# Side-chain replacements at the interface between a minibinder and a BrnT family toxin

The target was a bacterial toxin of the BrnT family, and the sequence used may represent one domain of the protein. The binding site lay mainly on its β-strands and their connecting loops, with a helix near the C-terminus at one side.

Target sequence: MRFEFDPAKDTSNLEKHGLSLSLASRLEWQDALVWVDSRFEYGECRMIALAPDTGILYFVAFVDRGTARRIISLRRANRREVKHYVQNDQSQNNDP

Starting minibinder, 83 residues: QSKFEEYAEELAAAGKDVERIERSFDSILRRRGVPPEFPFNSFDRIIYDEDAERFARKALNDPEASPSDIRQAIHLLAIKQLQ

Structure prediction before any mutation:
Amino acid sequence: MRFEFDPAKDTSNLEKHGLSLSLASRLEWQDALVWVDSRFEYGECRMIALAPDTGILYFVAFVDRGTARRIISLRRANRREVKHYVQNDQSQNNDP
Amino acid sequence: QSKFEEYAEELAAAGKDVERIERSFDSILRRRGVPPEFPFNSFDRIIYDEDAERFARKALNDPEASPSDIRQAIHLLAIKQLQ
């Protein structure tokens, strides 16, 4: 999977969250929890992922386009998002 | 019958067999003229909720939908079937 981002969005994300969008390529996407972002009418299918890296959970907004995943924003997950991720993972592990 | 309902029924006929779902996914994309640009990834833990269904219905019924939107809509329907 190839990752891309707008350099202007990367600059904004660094200023706002202290993180480069390039971090997305290190995330463990195979363990991510993903859903459709319905907060606005974006004119495209924006997705949200909760994806881990080395014991830290990240909140990522992205769009899949052609052969690439375009990263829009990236930050550390908050406590509610971590709890949501853990609850979902436990539900999966307990599924008969 | 809408395109959403047609494809949802076609994927449902594949049952829970990942390989059969993948073949149906690929067949639908080919009929829509959408290039196979990514392998179907059944390991994505995508939540199929009201927002996913709303997007899929809108995209599949929109004659102006992009190939990427069509692919994402069919991917969401395949995920629904795996649940």
């Amino acid at each position: 999977m190839r990752f891309e981002f707008d350099p202007a969005k990367d600059t904004s994300n660094l200023e706002k969250h202290g993180l480069s969008l390039s971090l997305a390529s290190r995330l463990e996407w195979q363990d991510a929890l993903v859903w459709v972002d319905s907060r606005f009418e974006y004119g495209e299918c924006r997705m949200i992922a909760l994806a881990p890296d080395t014991g830290i959970l990240y909140f990522v907004a992205f769009v899949d386009r052609g052969t690439a995943r375009r990263i829009i924003s990236l930050r550390r997950a908050n406590r509610r998002e971590v709890k949501h991720y853990v609850q979902n993972d436990q539900s999966q592990n307990n599924d008969p | 019958q809408s395109k959403f309902e047609e494809y949802a029924e076609e994927l449902a006929a594949a049952g829970k067999d990942v390989e059969r779902i993948e073949r149906s996914f690929d067949s639908i994309l080919r009929r829509r003229g959408v290039p196979p640009e990514f392998p179907f990834n059944s390991f994505d833990r995508i939540i199929y909720d009201e927002d996913a269904e709303r997007f899929a219905r809108k995209a599949l019924n929109d004659p102006e939908a992009s190939p990427s939107d069509i692919r994402q809509a069919i991917h969401l329907l395949a995920i629904k079937q795996l649940q």

The binder approached this site through a long loop, which paired with the backbone of target V34, and through helices 3 and 4. All structures and binding effects described here were computed, and none was measured experimentally. Each mutant was built from and compared with the best design up to that point, termed the parent.

## Helix 4 and the target loop at G43

The first replacement, D69N, altered an aspartate in binder helix 4 that only grazed target E44 and C45. The prediction was that binding would probably improve, and the mutant became the parent. N69 formed a hydrogen bond to the backbone of target G43. Asparagine has nearly the shape of aspartate but is neutral and can donate hydrogen bonds, so it plausibly suited both the exposed backbone and the nearby acidic E44.

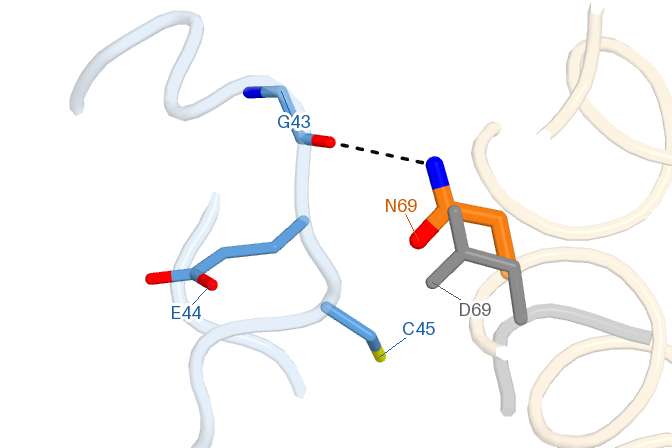
D69N beside target G43, E44 and C45, with the old side chain in gray, the new one in orange and target residues in blue. These views use one predicted model apiece and draw its polar contacts as dashes; the text follows the consensus of the predictions, so the two can differ.

## The binder loop along the target strand

R45L replaced a loop arginine that made a main-chain hydrogen bond with target V34 and a salt bridge with target D89. This mutant showed a predicted loss of affinity, and R45 was retained. Leucine preserved the main-chain bond but could not pair with D89, which suggested that the charged side chain contributed beyond the backbone pairing.

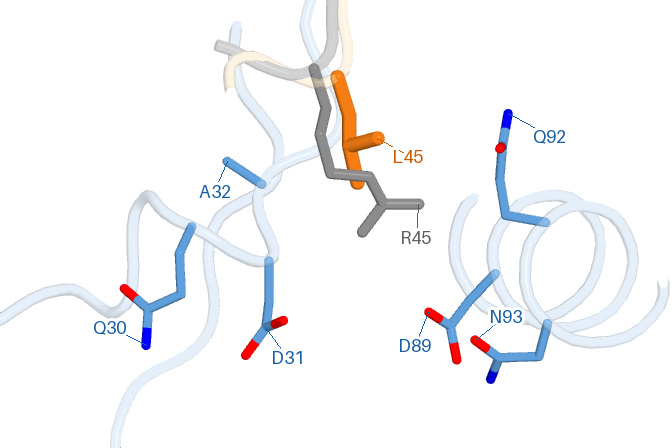
R45L with target Q30, D31, A32, D89, Q92 and N93.

I47V shortened a binder side chain that rested against target L33 and W35, in a residue whose backbone also bonded to V34. The mutant was predicted to engage the target about as strongly as the parent, which kept I47. Valine maintained the backbone bond but no longer reached L33 or W35, implying that this packing added little.

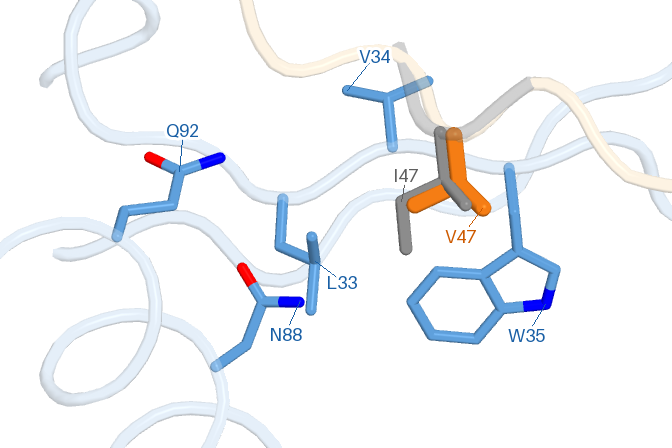
I47V with target L33, V34, W35, N88 and Q92.

## Helix 3 and the surface around target C45

F55L exchanged the helix 3 phenylalanine that lay against target C45 for an aliphatic residue. The result was predicted to be a poorer binder than the parent and was set aside. L55 still touched C45, but binder I46 lost its packing with target M47, binder D51 its hydrogen bond to target S38, and binder K58 its salt bridge with target E41. The ring may have helped seat the helix for these contacts.

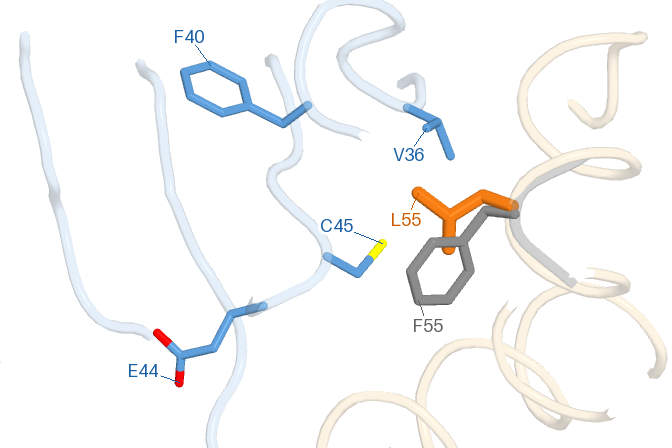
F55L with target V36, F40, E44 and C45.

F55Q put a polar amide in place of the same ring over target C45. With this replacement the target was expected to be held more weakly, so the parent stood. Q55 also reached C45, while the bonds from binder D51 to target S38 and from binder K58 to target E41 again disappeared. Contact with C45 alone was apparently insufficient.

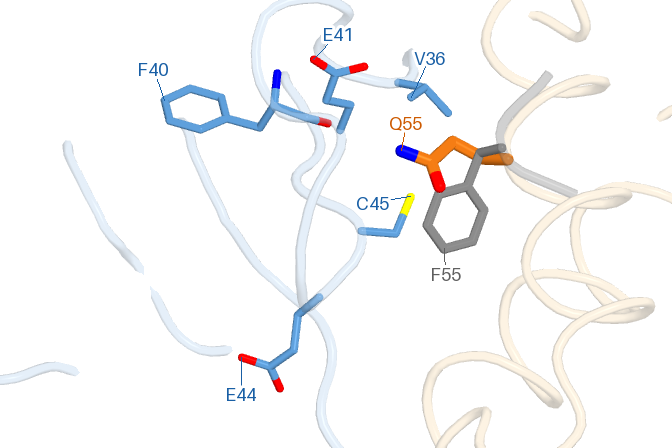
F55Q with target V36, F40, E41, E44 and C45.

F55I introduced a β-branched hydrophobic residue at the contact with target C45. The calculation suggested poorer binding, and F55 was kept. I55 packed against target V36 as well as C45, and binder N69 gained a hydrogen bond to the C45 backbone. These added contacts did not explain the decline, although isoleucine, like leucine and glutamine, lacked a broad aromatic face.

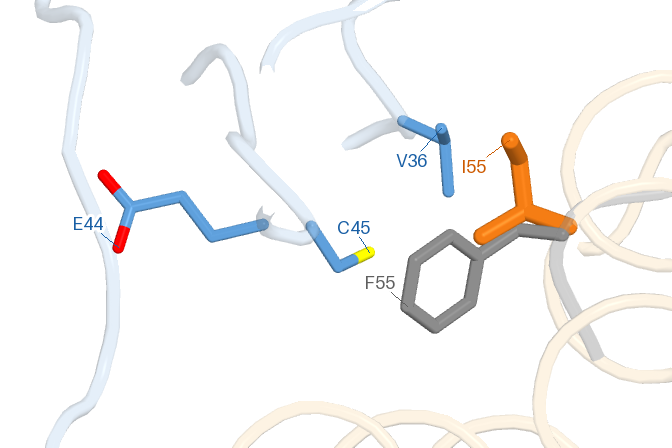
F55I with target V36, E44 and C45.

A52M/F55I/N69H changed a binder alanine in marginal contact with target V36, the phenylalanine on target C45 and the asparagine bonded to target G43. Binding was predicted to be severely compromised, and none of the replacements was carried forward. The mutant could not be placed reliably on the target, so its contacts were unknown. F55I had been unfavorable alone, but the larger loss could not be assigned to any one replacement.

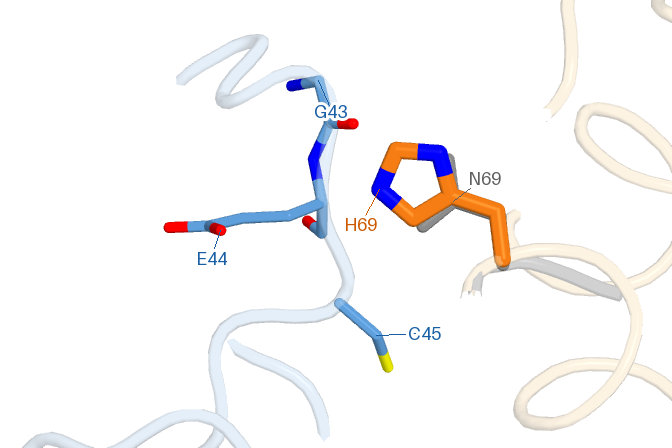
N69H in the A52M/F55I/N69H mutant, superimposed on the parent's pose, with target G43, E44 and C45.

F55W enlarged the ring that covered target C45. Predicted affinity was about level with that of the parent, which remained unchanged. W55 packed against both C45 and target E44. Taken together, the replacements at this position pointed to a preference for an aromatic side chain, with no evident benefit from a larger one.

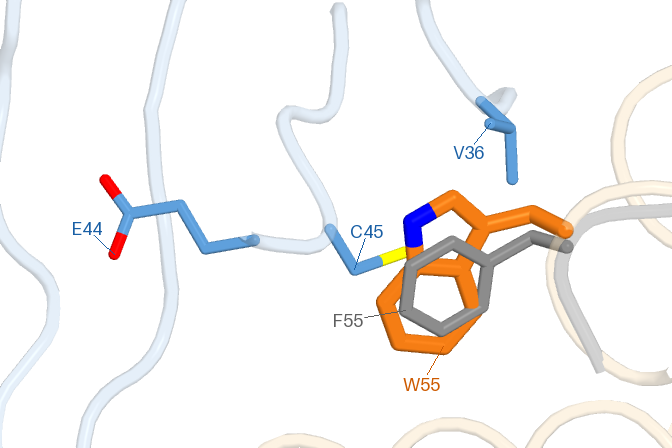
F55W with target V36, E44 and C45.

## The target turn from D64 to A68

S68D placed a carboxylate on binder helix 4, where serine had made no persistent contact with the target. The mutant was computed to engage the target more strongly than the parent and took its place. D68 lay against target R65 and hydrogen-bonded to the backbone of G66, while binder F38 lost its packing on G66. The gain probably reflected this new attachment to the turn, perhaps aided by the positive charge of R65, although no salt bridge was seen.

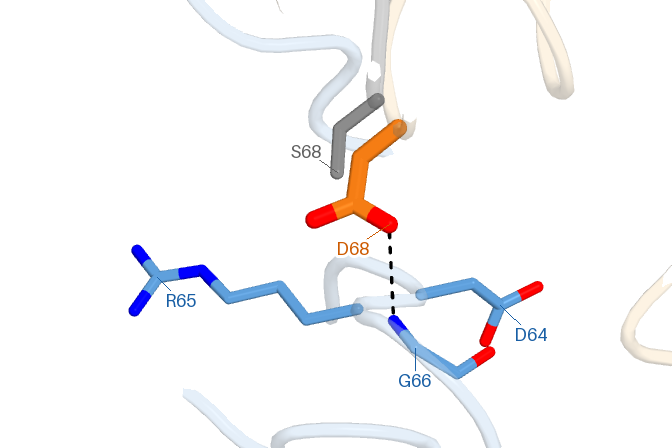
S68D with target D64, R65 and G66.

E37Y replaced a binder loop glutamate that rested on target G66 and T67. The mutant was predicted to be on par with the parent and was not taken forward. Tyrosine touched the same residues. Because an acidic and an aromatic side chain served similarly, this contact seemed to depend little on chemistry.

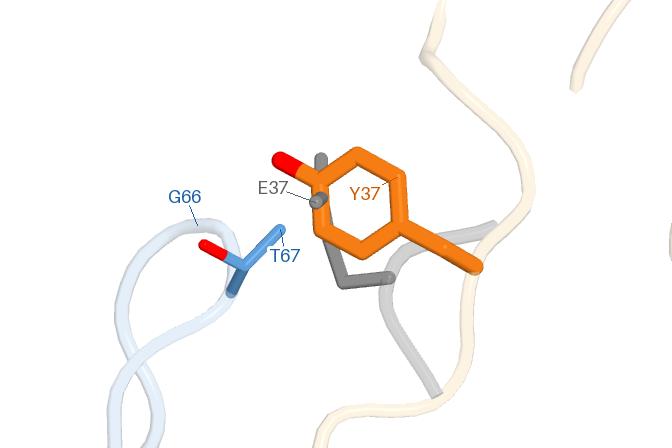
E37Y with target G66 and T67.

F38R altered the next binder residue, whose ring now only brushed target D64, G66 and T67. The target was expected to be held more tightly, and the replacement was adopted. R38 packed against D64, formed a salt bridge with it and hydrogen-bonded to the G66 backbone. A carboxylate beside an exposed turn offers polar partners that arginine can use and phenylalanine cannot. This apparently outweighed a new close approach between binder D44 and the similarly charged D64.

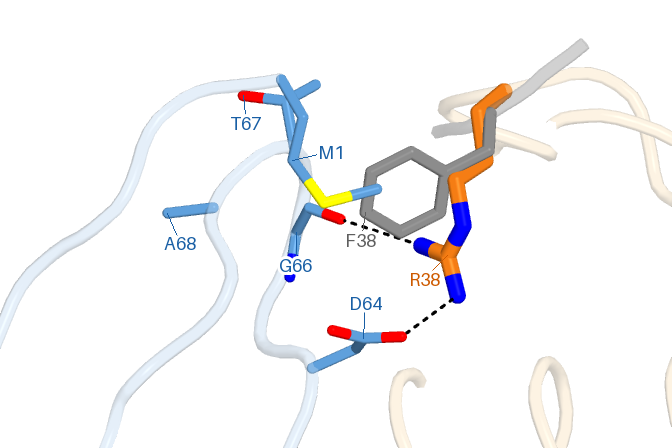
F38R with target M1, D64, G66, T67 and A68.

## Helix 3 and target S38

D51L substituted a similarly sized hydrophobic residue for the binder aspartate that packed on target V36 and S38 and hydrogen-bonded to S38. The calculation indicated far poorer binding, and D51 stayed. L51 touched S38 without a hydrogen bond, and the binder shifted on the target. Binder E37 lost contact with target T67, while binder D44 moved away from target D64 and lost its salt bridge with target R69. These distant changes suggested that a polar residue at position 51 helped set the binder's orientation.

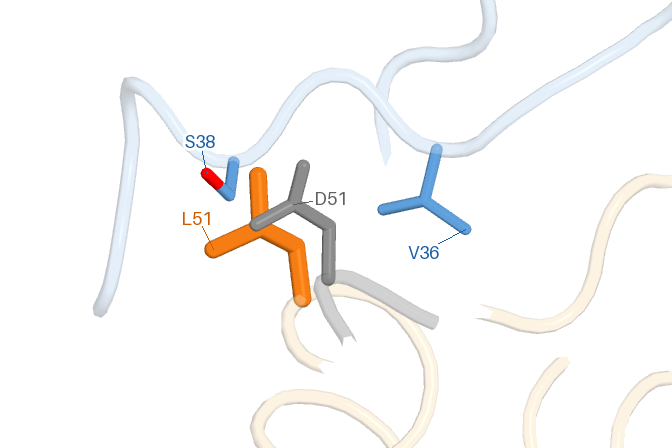
D51L with target V36 and S38.

## The face and edge of the target sheet

F43K/D44E/Q72R combined replacements in the binder loop and helix 4. In the parent, F43 skimmed target W29 and Q30, D44 paired with target R69 while lying near D64, and Q72 rested on target C45. Binding was predicted to improve, and the triple mutant became the parent.

K43 had no stable target contact, and E44 kept the salt bridge with R69 without the close approach to D64. R72 packed on target C45 and M47 and paired with D64, though it came near the positive R69. Elsewhere, binder R38 gained packing on target T67 and binder N69 bonded to the C45 backbone, whereas binder I46 lost its packing on target V34 and M47. Better charge matching around D64 was a plausible explanation, but no replacement could be credited individually.

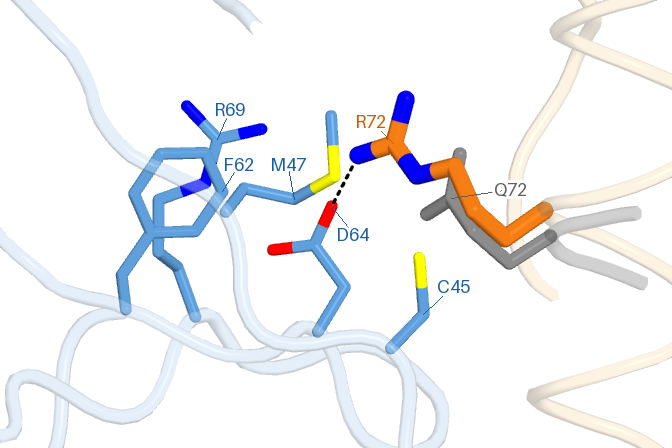
Q72R in the F43K/D44E/Q72R mutant, with target C45, M47, F62, D64 and R69.

D51E lengthened the acidic binder side chain that touched and hydrogen-bonded to target S38. Predicted affinity was essentially unchanged, and the parent kept aspartate. E51 packed on target V36 and S38 but lacked the hydrogen bond. Set beside D51L, this suggested that acidic or polar character mattered more here than that particular bond.

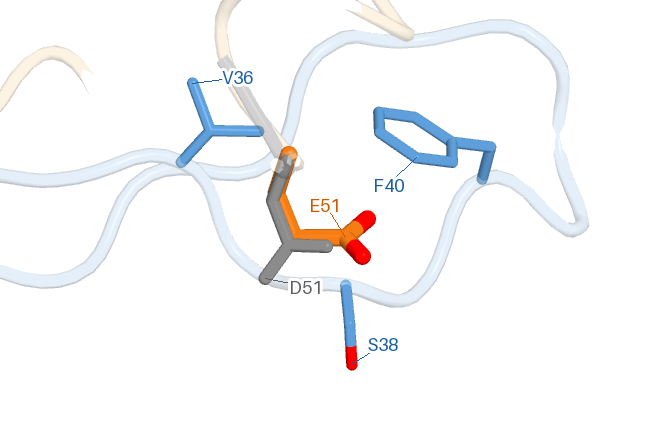
D51E with target V36, S38 and F40.

R72M removed the charge from the binder residue that lay across target C45 and M47, paired with D64 and approached R69. In the model, the mutant engaged the target about as strongly as the parent, and R72 was retained. M72 packed on C45 alone. Binder I46 regained target V34, while the contacts from binder R38 to target T67 and from binder N69 to the C45 backbone were lost. The salt bridge from position 72 thus appeared dispensable, possibly because repulsion from R69 offset it.

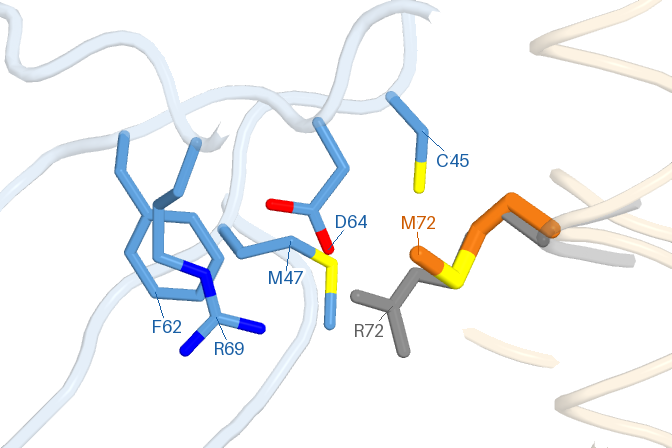
R72M with target C45, M47, F62, D64 and R69.

I46L changed the branching of a binder loop residue that had only slight contact with target V34. The mutant was expected to bind comparably to the parent and was not adopted. L46 packed against V34, but the salt bridge between binder E44 and target R69 was lost. These effects may have cancelled, or each may have been small.

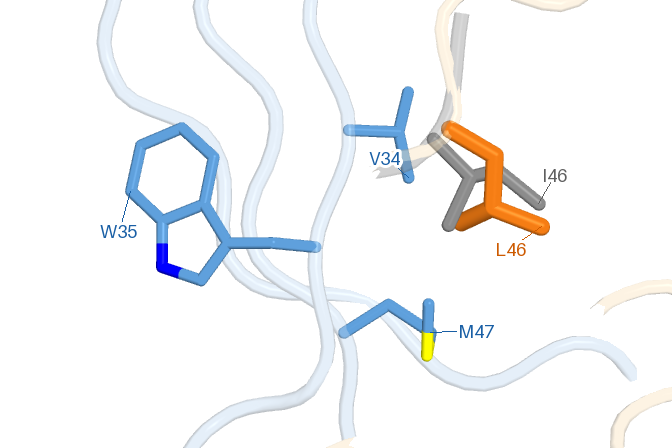
I46L with target V34, W35 and M47.

## The interface as a whole

The best design carried F38R/F43K/D44E/S68D/D69N/Q72R. It was predicted to bind far better than the starting design, and its interface was modelled with confidence.

Final sequence: QSKFEEYAEELAAAGKDVERIERSFDSILRRRGVPPERPFNSKERIIYDEDAERFARKALNDPEASPDNIRRAIHLLAIKQLQ

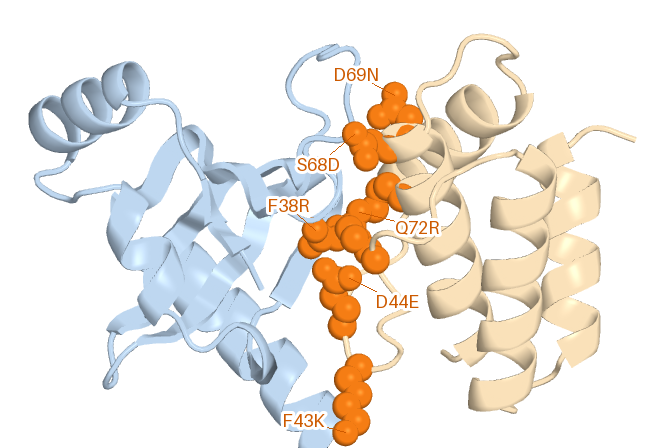
The final complex, with the target in pale blue, the binder in pale orange and side chains that differ from the start as orange spheres.

The predictions favored a binder that paired its loop backbone with target V34 and met the surrounding charges and exposed backbone with complementary polar groups. These included arginine at binder position 38 for target D64, arginine at 45 for D89, aspartate at 68 for R65 and G66, and a neutral amide at 69 for the backbone near G43. On helix 3, they favored an aromatic ring at 55 over target C45 and an acidic residue of either length at 51 beside target S38. Binder K43, E44 and R72 were favored as a group, although methionine served about as well at 72.

Binder positions 37, 46 and 47 tolerated the replacements examined without predicted benefit. The predictions argued against leucine at 45 or 51 and against the non-aromatic residues tried at 55, even where the new side chain touched more of the target.